How does a binder hold on to a surface that is oily and charged at once? The site on our target, a DUF6984 family protein from Acetobacteraceae, posed that problem. Its strands and loops mixed a tryptophan and several aliphatic side chains with both acids and bases, and covering a charge is costly unless something replaces the water around it.

The target sequence was: MRIINNYELYFCKILYSAIPMSMDVSGNQFVWVVNQEMGSIRADYCTIYSPVHAVSTCETKDIDETPVVITLLLTKKNKFGELDFWKVNDEPIKNFFYLMENVEGSKNR

The starting binder, a nanobody of 116 residues, was: QLQLVESGGGLVQAGGSMRLSCAASGSISDDIVGWHRQAPGKQRELVAAILFAYTGYDDSVKGRFTISRDNTKNTVYLQMNSLKVEDTAVYYCARRPLDSFNGFYWGQGTQVTVSS

The predicted pose of the binder on its target:
Amino acid sequence: MRIINNYELYFCKILYSAIPMSMDVSGNQFVWVVNQEMGSIRADYCTIYSPVHAVSTCETKDIDETPVVITLLLTKKNKFGELDFWKVNDEPIKNFFYLMENVEGSKNR
Amino acid sequence: QLQLVESGGGLVQAGGSMRLSCAASGSISDDIVGWHRQAPGKQRELVAAILFAYTGYDDSVKGRFTISRDNTKNTVYLQMNSLKVEDTAVYYCARRPLDSFNGFYWGQGTQVTVSS
């Protein structure tokens, strides 16, 4: 468990901008890393059994030009739940800071 | 427990076409759903995957195979055109929910045999 980092907050800001809910995650948020290869995170108050649902997505690319899809998921109370990263070839993300370079906007889900 | 049932496999001549279906017993609209294949003596490999409107393909099938889905039927399709003998394999449907808590699920597989 650790504090949320800057690139994770960056994507949360982008993804919350596409939905009507106020962003309830800040730089003080504790998170669990739930996928080491993709770097997906879950809020500390979410247990492994807490259901979440997708509300917003955006697309970027890794340093090897492979698309990466990033999805914001909320709890049933519409609090920050999970930030999911998916590189479309299922390979590990090589450079998380590079993901911020060419974000193609966010879409409400 | 969500179940995945593959169908549509069988014997086809090289150059032919075939459509595989993966029917889910519940909603897959927030899932990464993929087709994997395993030829005899080889490792299982990703063929194609879909999440929302985003798709990815292995280079060996680009331009020949198309993945799609119908969320009203909870079904994912793999349209396979210009089939080659080297496409012969057992094809598995697999599901990974975006909710990282839910596990990876595999179907039972369907055999595709391409004869020359």
């Amino acid at each position: 468990m650790r504090i949320i980092n800057n690139y994770e907050l960056y994507f949360c800001k982008i993804l919350y901008s596409a939905i009507p809910m106020s962003m309830d995650v800040s730089g003080n948020q504790f998170v669990w890393v739930v996928n080491q290869e993709m770097g997906s995170i879950r809020a500390d108050y979410c247990t492994i059994y807490s259901p979440v649902h997708a509300v917003s997505t955006c697309e970027t690319k890794d340093i090897d030009e492979t698309p990466v899809v990033i999805t914001l998921l909320l709890t049933k109370k519409n609090k920050f739940g999970e930030l999911d990263f998916w590189k479309v070839n299922d390979e590990p993300i090589k450079n998380f800071f590079y993901l911020m370079e060419n974000v193609e906007g966010s879409k409400n889900r | 427990q969500l179940q995945l049932v593959e169908s549509g496999g069988g014997l086809v001549q090289a150059g032919g076409s075939m459509r595989l279906s993966c029917a889910a017993s519940g909603s897959i609209s927030d899932d990464i759903v993929g087709w994997h294949r395993q030829a005899p003596g080889k490792q299982r490999e990703l063929v194609a995957a879909i999440l929302f409107a985003y798709t990815g393909y292995d280079d060996s099938v680009k331009g020949r195979f198309t993945i799609s889905r119908d969320n009203t039927k909870n079904t994912v399709y793999l349209q396979m055109n210009s089939l080659k003998v080297e496409d012969t394999a057992v094809y598995y449907c697999a599901r990974r929910p975006l909710d990282s808590f839910n596990g990876f699920y595999w179907g039972q597989g369907t055999q595709v045999t391409v004869s020359s």

Residues are numbered straight along each chain, with no antibody scheme. Every structure and outcome here came from a computed prediction, and no affinity was measured.

We begin in the binder's CDR2 with Y54K, which replaced a tyrosine lying against the target's E59 and V69. The design was predicted to bind more weakly. It could not be placed reliably on the target, so we can only infer that a flexible lysine was a poor substitute for the ring, even with an acid nearby.

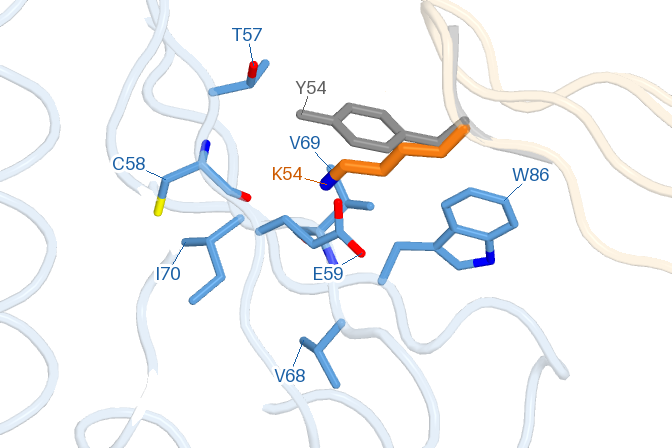
Y54K is laid onto the earlier design's pose near target E59 and V69, with the old side chain gray, the new one orange and target residues blue. Throughout, dashed lines are the polar contacts of just the one model drawn; the text follows the consensus of the predictions, so the two can differ.

Over in CDR3, F101W enlarged a ring that touched the target's I48. Predicted binding stayed about the same, and the start remained the best design so far. The tryptophan leaned on target V34 instead, apparently trading one nonpolar contact for another.

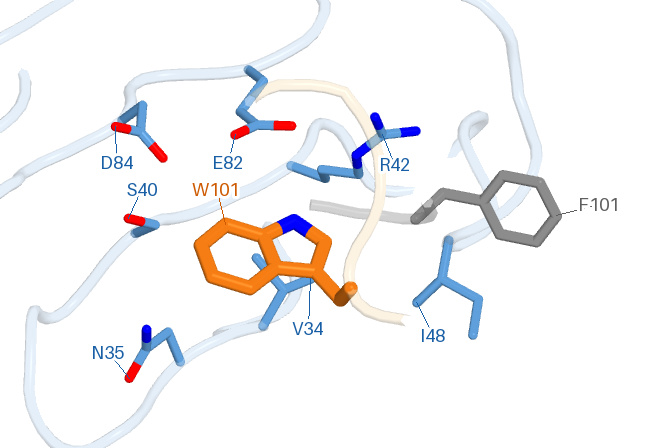
F101W is shown with target V34, R42 and I48.

The next design combined I32R in CDR1 with D99G in CDR3. The isoleucine had rested on target W86, while the aspartate had formed a salt bridge with target R42 but also sat near the like charge of target E82. The predicted gain was large, and this became the best design so far. R32 kept the contact with W86 and added a salt bridge to target D84, while G99 hydrogen-bonded to R42 through its backbone. A new charge pair and relief from repulsion could both have helped, but this design could not separate them.

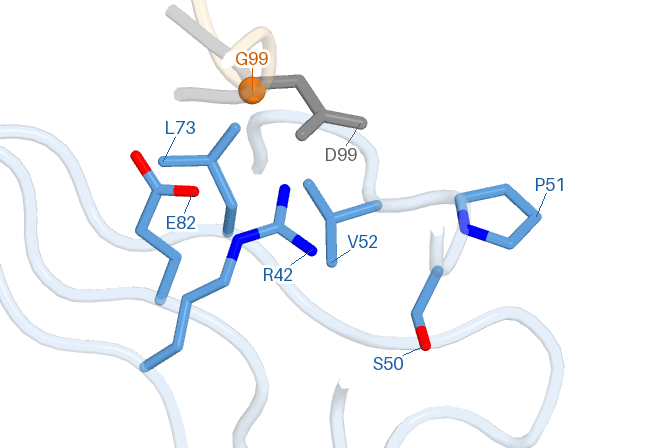
D99G is shown with target R42, V52 and E82.

With both replacements carried forward, A49V added two methyl groups to a CDR2 alanine that lay against target W86. This brought a predicted loss. Valine still touched W86, but the binder's framework L46 lost contact with target N89, and its S29 gained a backbone hydrogen bond to target R109. The extra bulk may have nudged the whole binder out of its close fit.

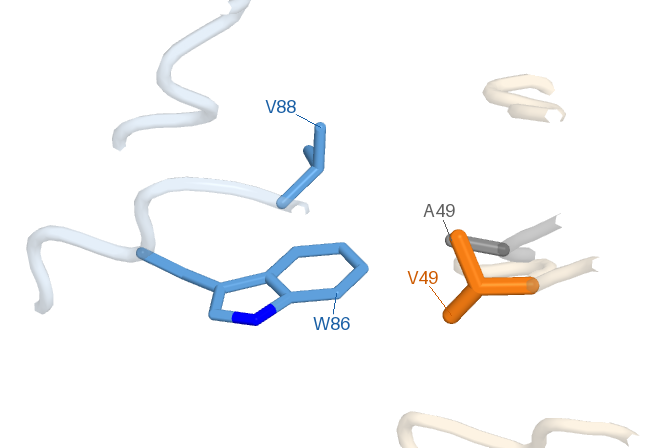
A49V appears beside target W86 and V88.

Then came R32Y with I50W, replacing the arginine that engaged target D84 and W86 and a CDR2 isoleucine that only grazed W86. The pair was predicted to bind far more weakly, and no dependable pose emerged. Losing the salt bridge was one plausible cause, and crowding by the new tryptophan was another.

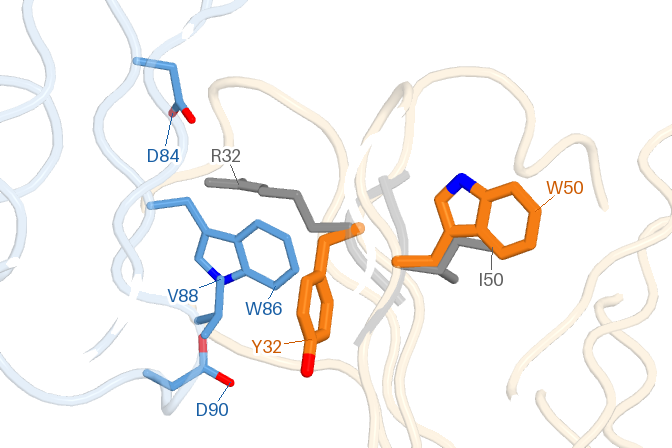
R32Y and I50W are laid onto the earlier design's pose near target D84 and W86.

G99Y put an aromatic ring on the glycine whose backbone bonded to target R42. A large predicted loss followed. That hydrogen bond disappeared, and tyrosine merely brushed the target's R42, I48 and E82, although binder L98 picked up target L73. The ring probably kept the backbone from approaching R42 while offering little in return.

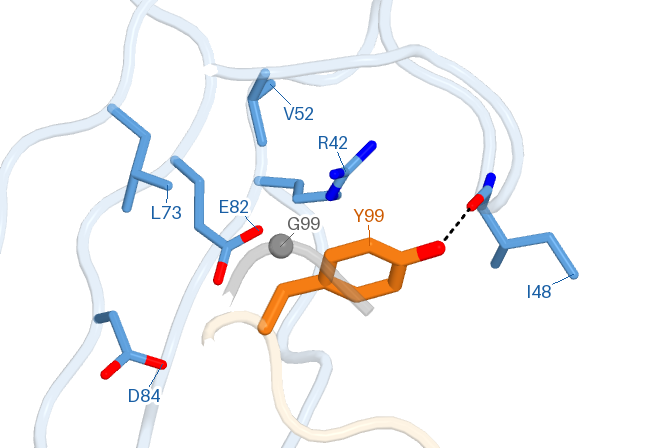
G99Y is shown among target R42, I48 and E82.

Back in CDR2, F52H changed the phenylalanine that sat against target T57. This design was predicted to bind much more weakly. Its placement was too uncertain for contacts to explain why, though a smaller, more polar ring may have covered that surface less well.

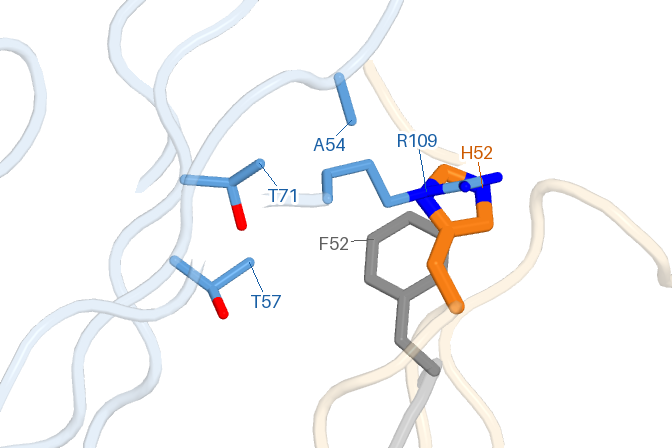
F52H appears with target A54, T57 and R109.

R32F, made alone, exchanged the arginine that touched target D84 and W86 for a neutral ring. The result was a large predicted loss, with no trustworthy pose. Phenylalanine might seem a natural partner for tryptophan, but it cannot pair with an aspartate, which suggested that arginine's charge mattered here.

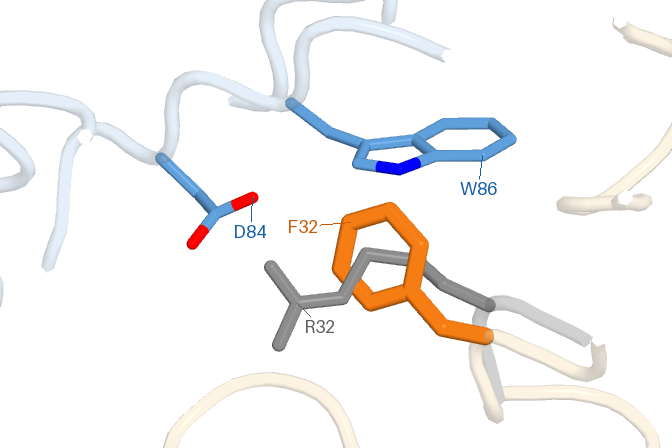
R32F is shown beside target D84 and W86.

G99R placed a long, basic side chain where glycine had made its backbone bond to target R42. The design was predicted to bind more weakly. The arginine hydrogen-bonded to the backbone of target V52 but came close to the positive R42. Elsewhere, binder R96 paired with target E37, and binder F104 met target D90. Repulsion and the missing bond to R42 seem to have outweighed those additions.

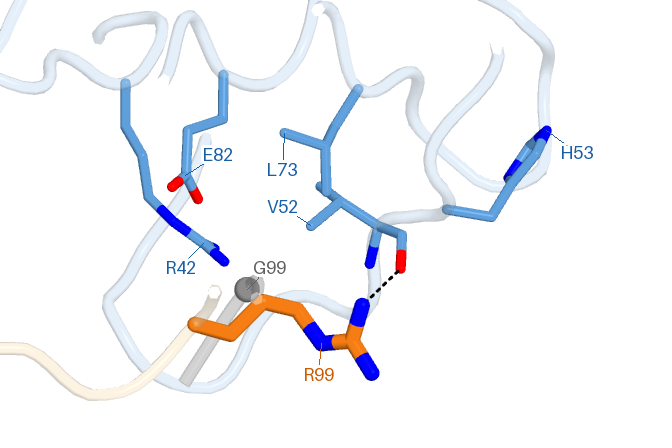
G99R appears with target R42, V52 and E82.

Another design joined R32M to G99R, changing both the arginine at target D84 and W86 and the glycine at target R42. Here the predicted loss was large, and the binder could not be positioned with confidence. Since G99R alone had cost less, methionine likely added to the damage, having much of arginine's reach but none of its charge.

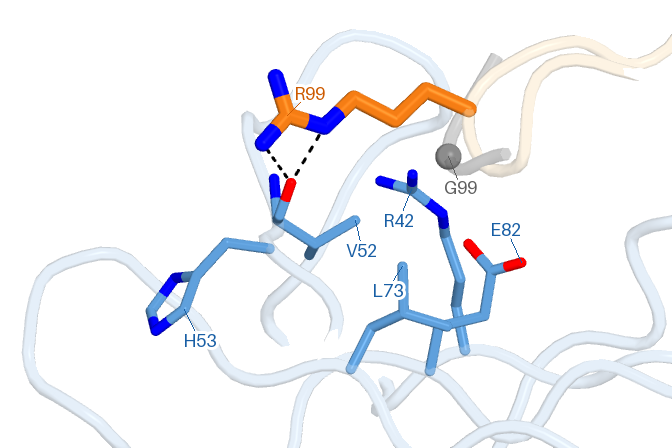
G99R, from the design that also carried R32M, is shown near target R42, V52 and E82.

Y54G removed the side chain that lay across target E59 and V69. Predicted binding became far weaker, and no reliable pose remained. Taken with the lysine result, this suggested that the tyrosine's broad ring helped seat CDR2. Glycine may also have loosened the loop.

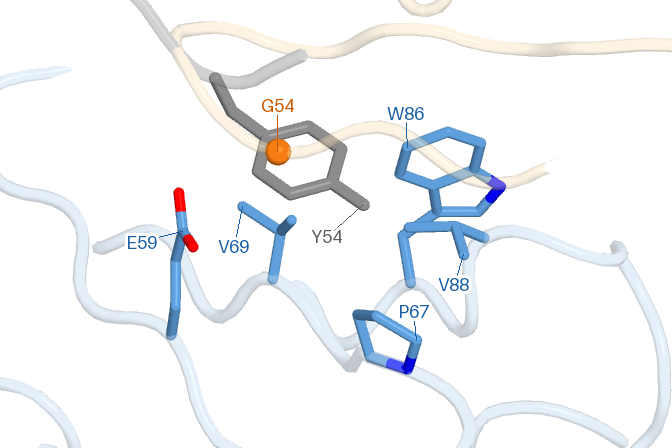
Y54G is shown with target E59, V69 and W86.

One position earlier, A53E replaced an alanine that had no lasting contact with the target. The design was predicted to bind far more tightly and became the best design so far. The glutamate formed salt bridges with both K107 and R109 of the target. It seems to have reached a pair of positive charges that alanine could not use, with no existing contact to give up.

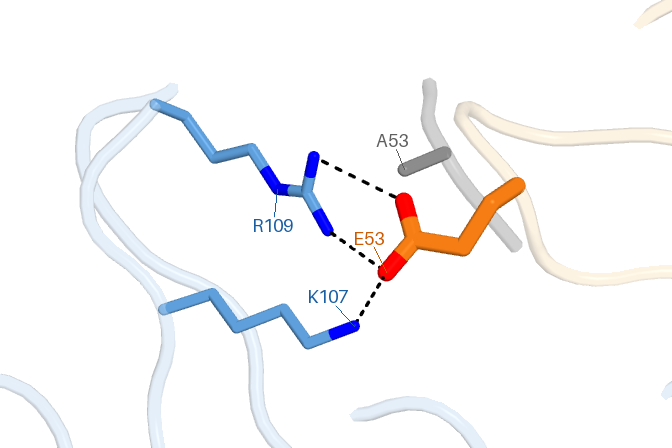
A53E appears beside target K107 and R109.

On that background, F104W enlarged a CDR3 phenylalanine that had no consistent partner on the target. This gave a predicted gain, and the replacement was carried forward. Tryptophan both lay against target D90 and hydrogen-bonded to it, while binder L51 gained contact with target V69. The indole's larger face and its NH donor, which phenylalanine lacks, offered a likely explanation.

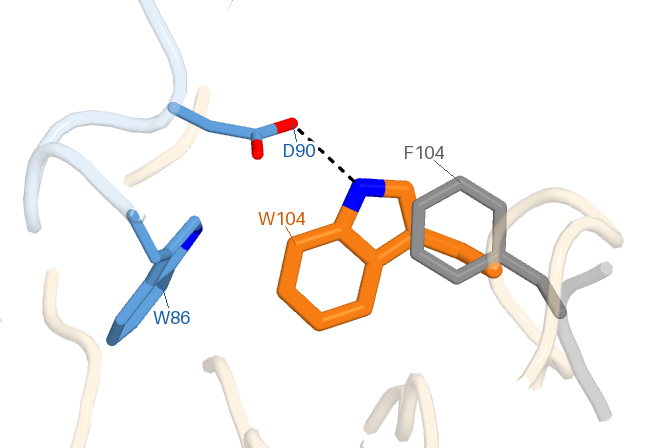
F104W is shown with target W86 and D90.

F52Y and F101D were then made together. The first ring had touched target T57 and R109, and the second target V34, R42 and I48. There was little predicted change, and neither replacement was kept. Y52 preserved both contacts, whereas D101 only skimmed V34, and binder L51 slipped away from target V69. Unlike histidine, tyrosine retains the six-membered ring, which may be what position 52 needed.

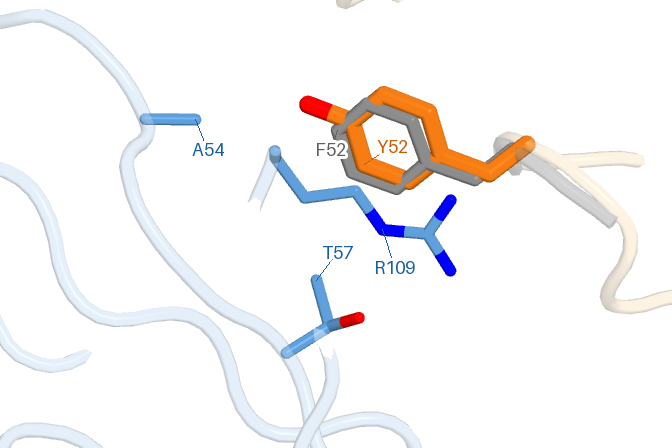
F52Y appears with target A54, T57 and R109.

L51I with E53D reshaped the leucine resting on target V69 and W86 and shortened the acid paired with target K107 and R109. The design was predicted to bind more weakly. Yet all those contacts survived, and binder W104 even gained one with W86, so the contacts did not explain the loss. Either replacement could have made the geometry less favorable.

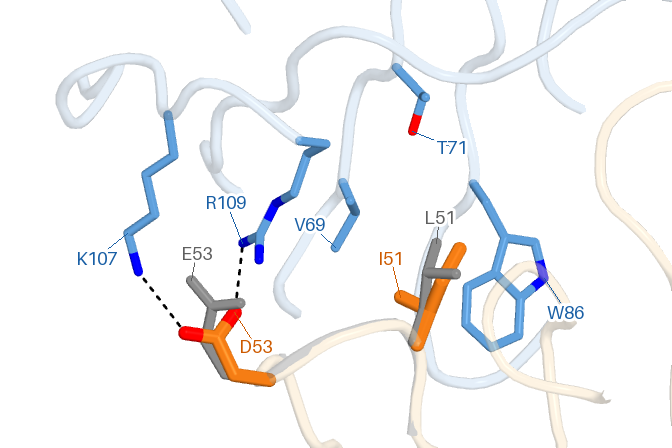
L51I and E53D are shown with target V69, W86, K107 and R109.

F101Q put an amide in place of the ring touching target V34, R42 and I48. Predicted binding held about level, leaving the best design so far unchanged. Glutamine kept V34 and I48 and hydrogen-bonded to target E82, perhaps making up for the lost ring.

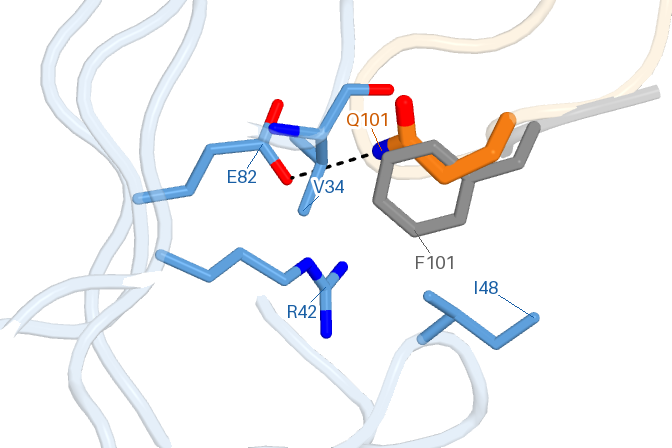
F101Q appears among target V34, R42, I48 and E82.

F101D, now on its own, put an acid where the same ring had met target V34, R42 and I48. The prediction was essentially unchanged, and phenylalanine stayed. Aspartate exchanged that packing for a hydrogen bond to target N35, while binder L98 gained contact with target D84. With such different side chains faring alike, position 101 probably contributed little that was specific.

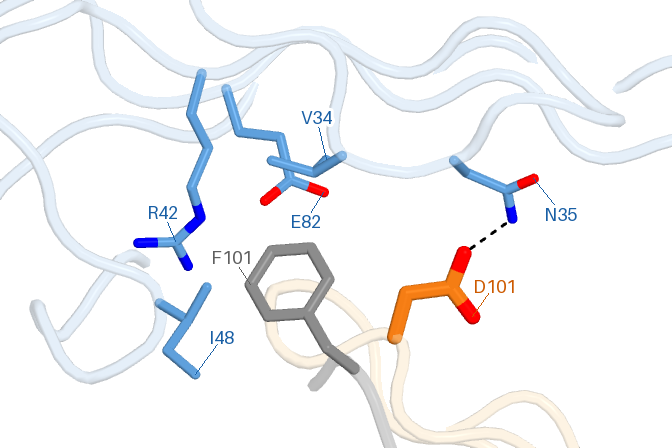
F101D is shown with target V34, N35, R42 and I48.

The best design overall therefore carried I32R, A53E, D99G and F104W. It was predicted to bind far more tightly than the start, and its interface was modelled with confidence.

Its sequence was: QLQLVESGGGLVQAGGSMRLSCAASGSISDDRVGWHRQAPGKQRELVAAILFEYTGYDDSVKGRFTISRDNTKNTVYLQMNSLKVEDTAVYYCARRPLGSFNGWYWGQGTQVTVSS

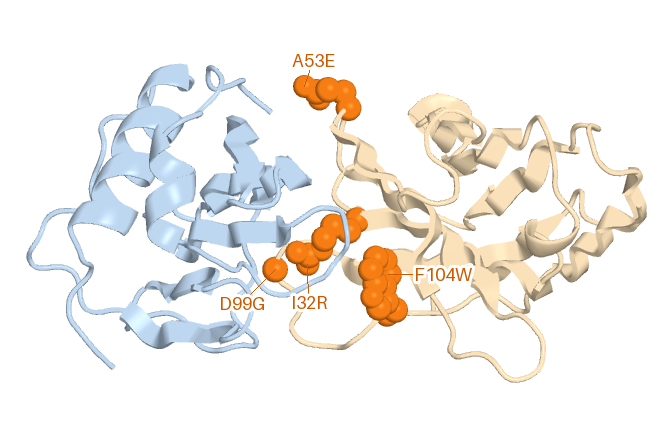
The whole final complex is shown with the target pale blue, the binder pale orange and the side chains that differ from the start as orange spheres.

So what did this target want from a binder? The predictions favored matched charges arranged around close nonpolar packing. On the binder, that meant an arginine at 32 to pair with target D84 while lying on W86, and a glutamate at 53 to meet target K107 and R109. The packing came from a small alanine at 49 and a leucine at 51 against target W86, a phenylalanine or probably a tyrosine at 52 against T57, and a tyrosine at 54 across E59 and V69. In CDR3, they favored glycine at 99, with its backbone free to reach target R42, and tryptophan at 104 to bond with target D90, while position 101 accepted aromatic, amide and acidic side chains alike.

The predictions argued against a neutral residue at 32, added bulk at 49 or 99, histidine at 52 and loss of the ring at 54. They also urged care with conservative replacements, since the pair at 51 and 53 kept every partner and still brought a predicted loss.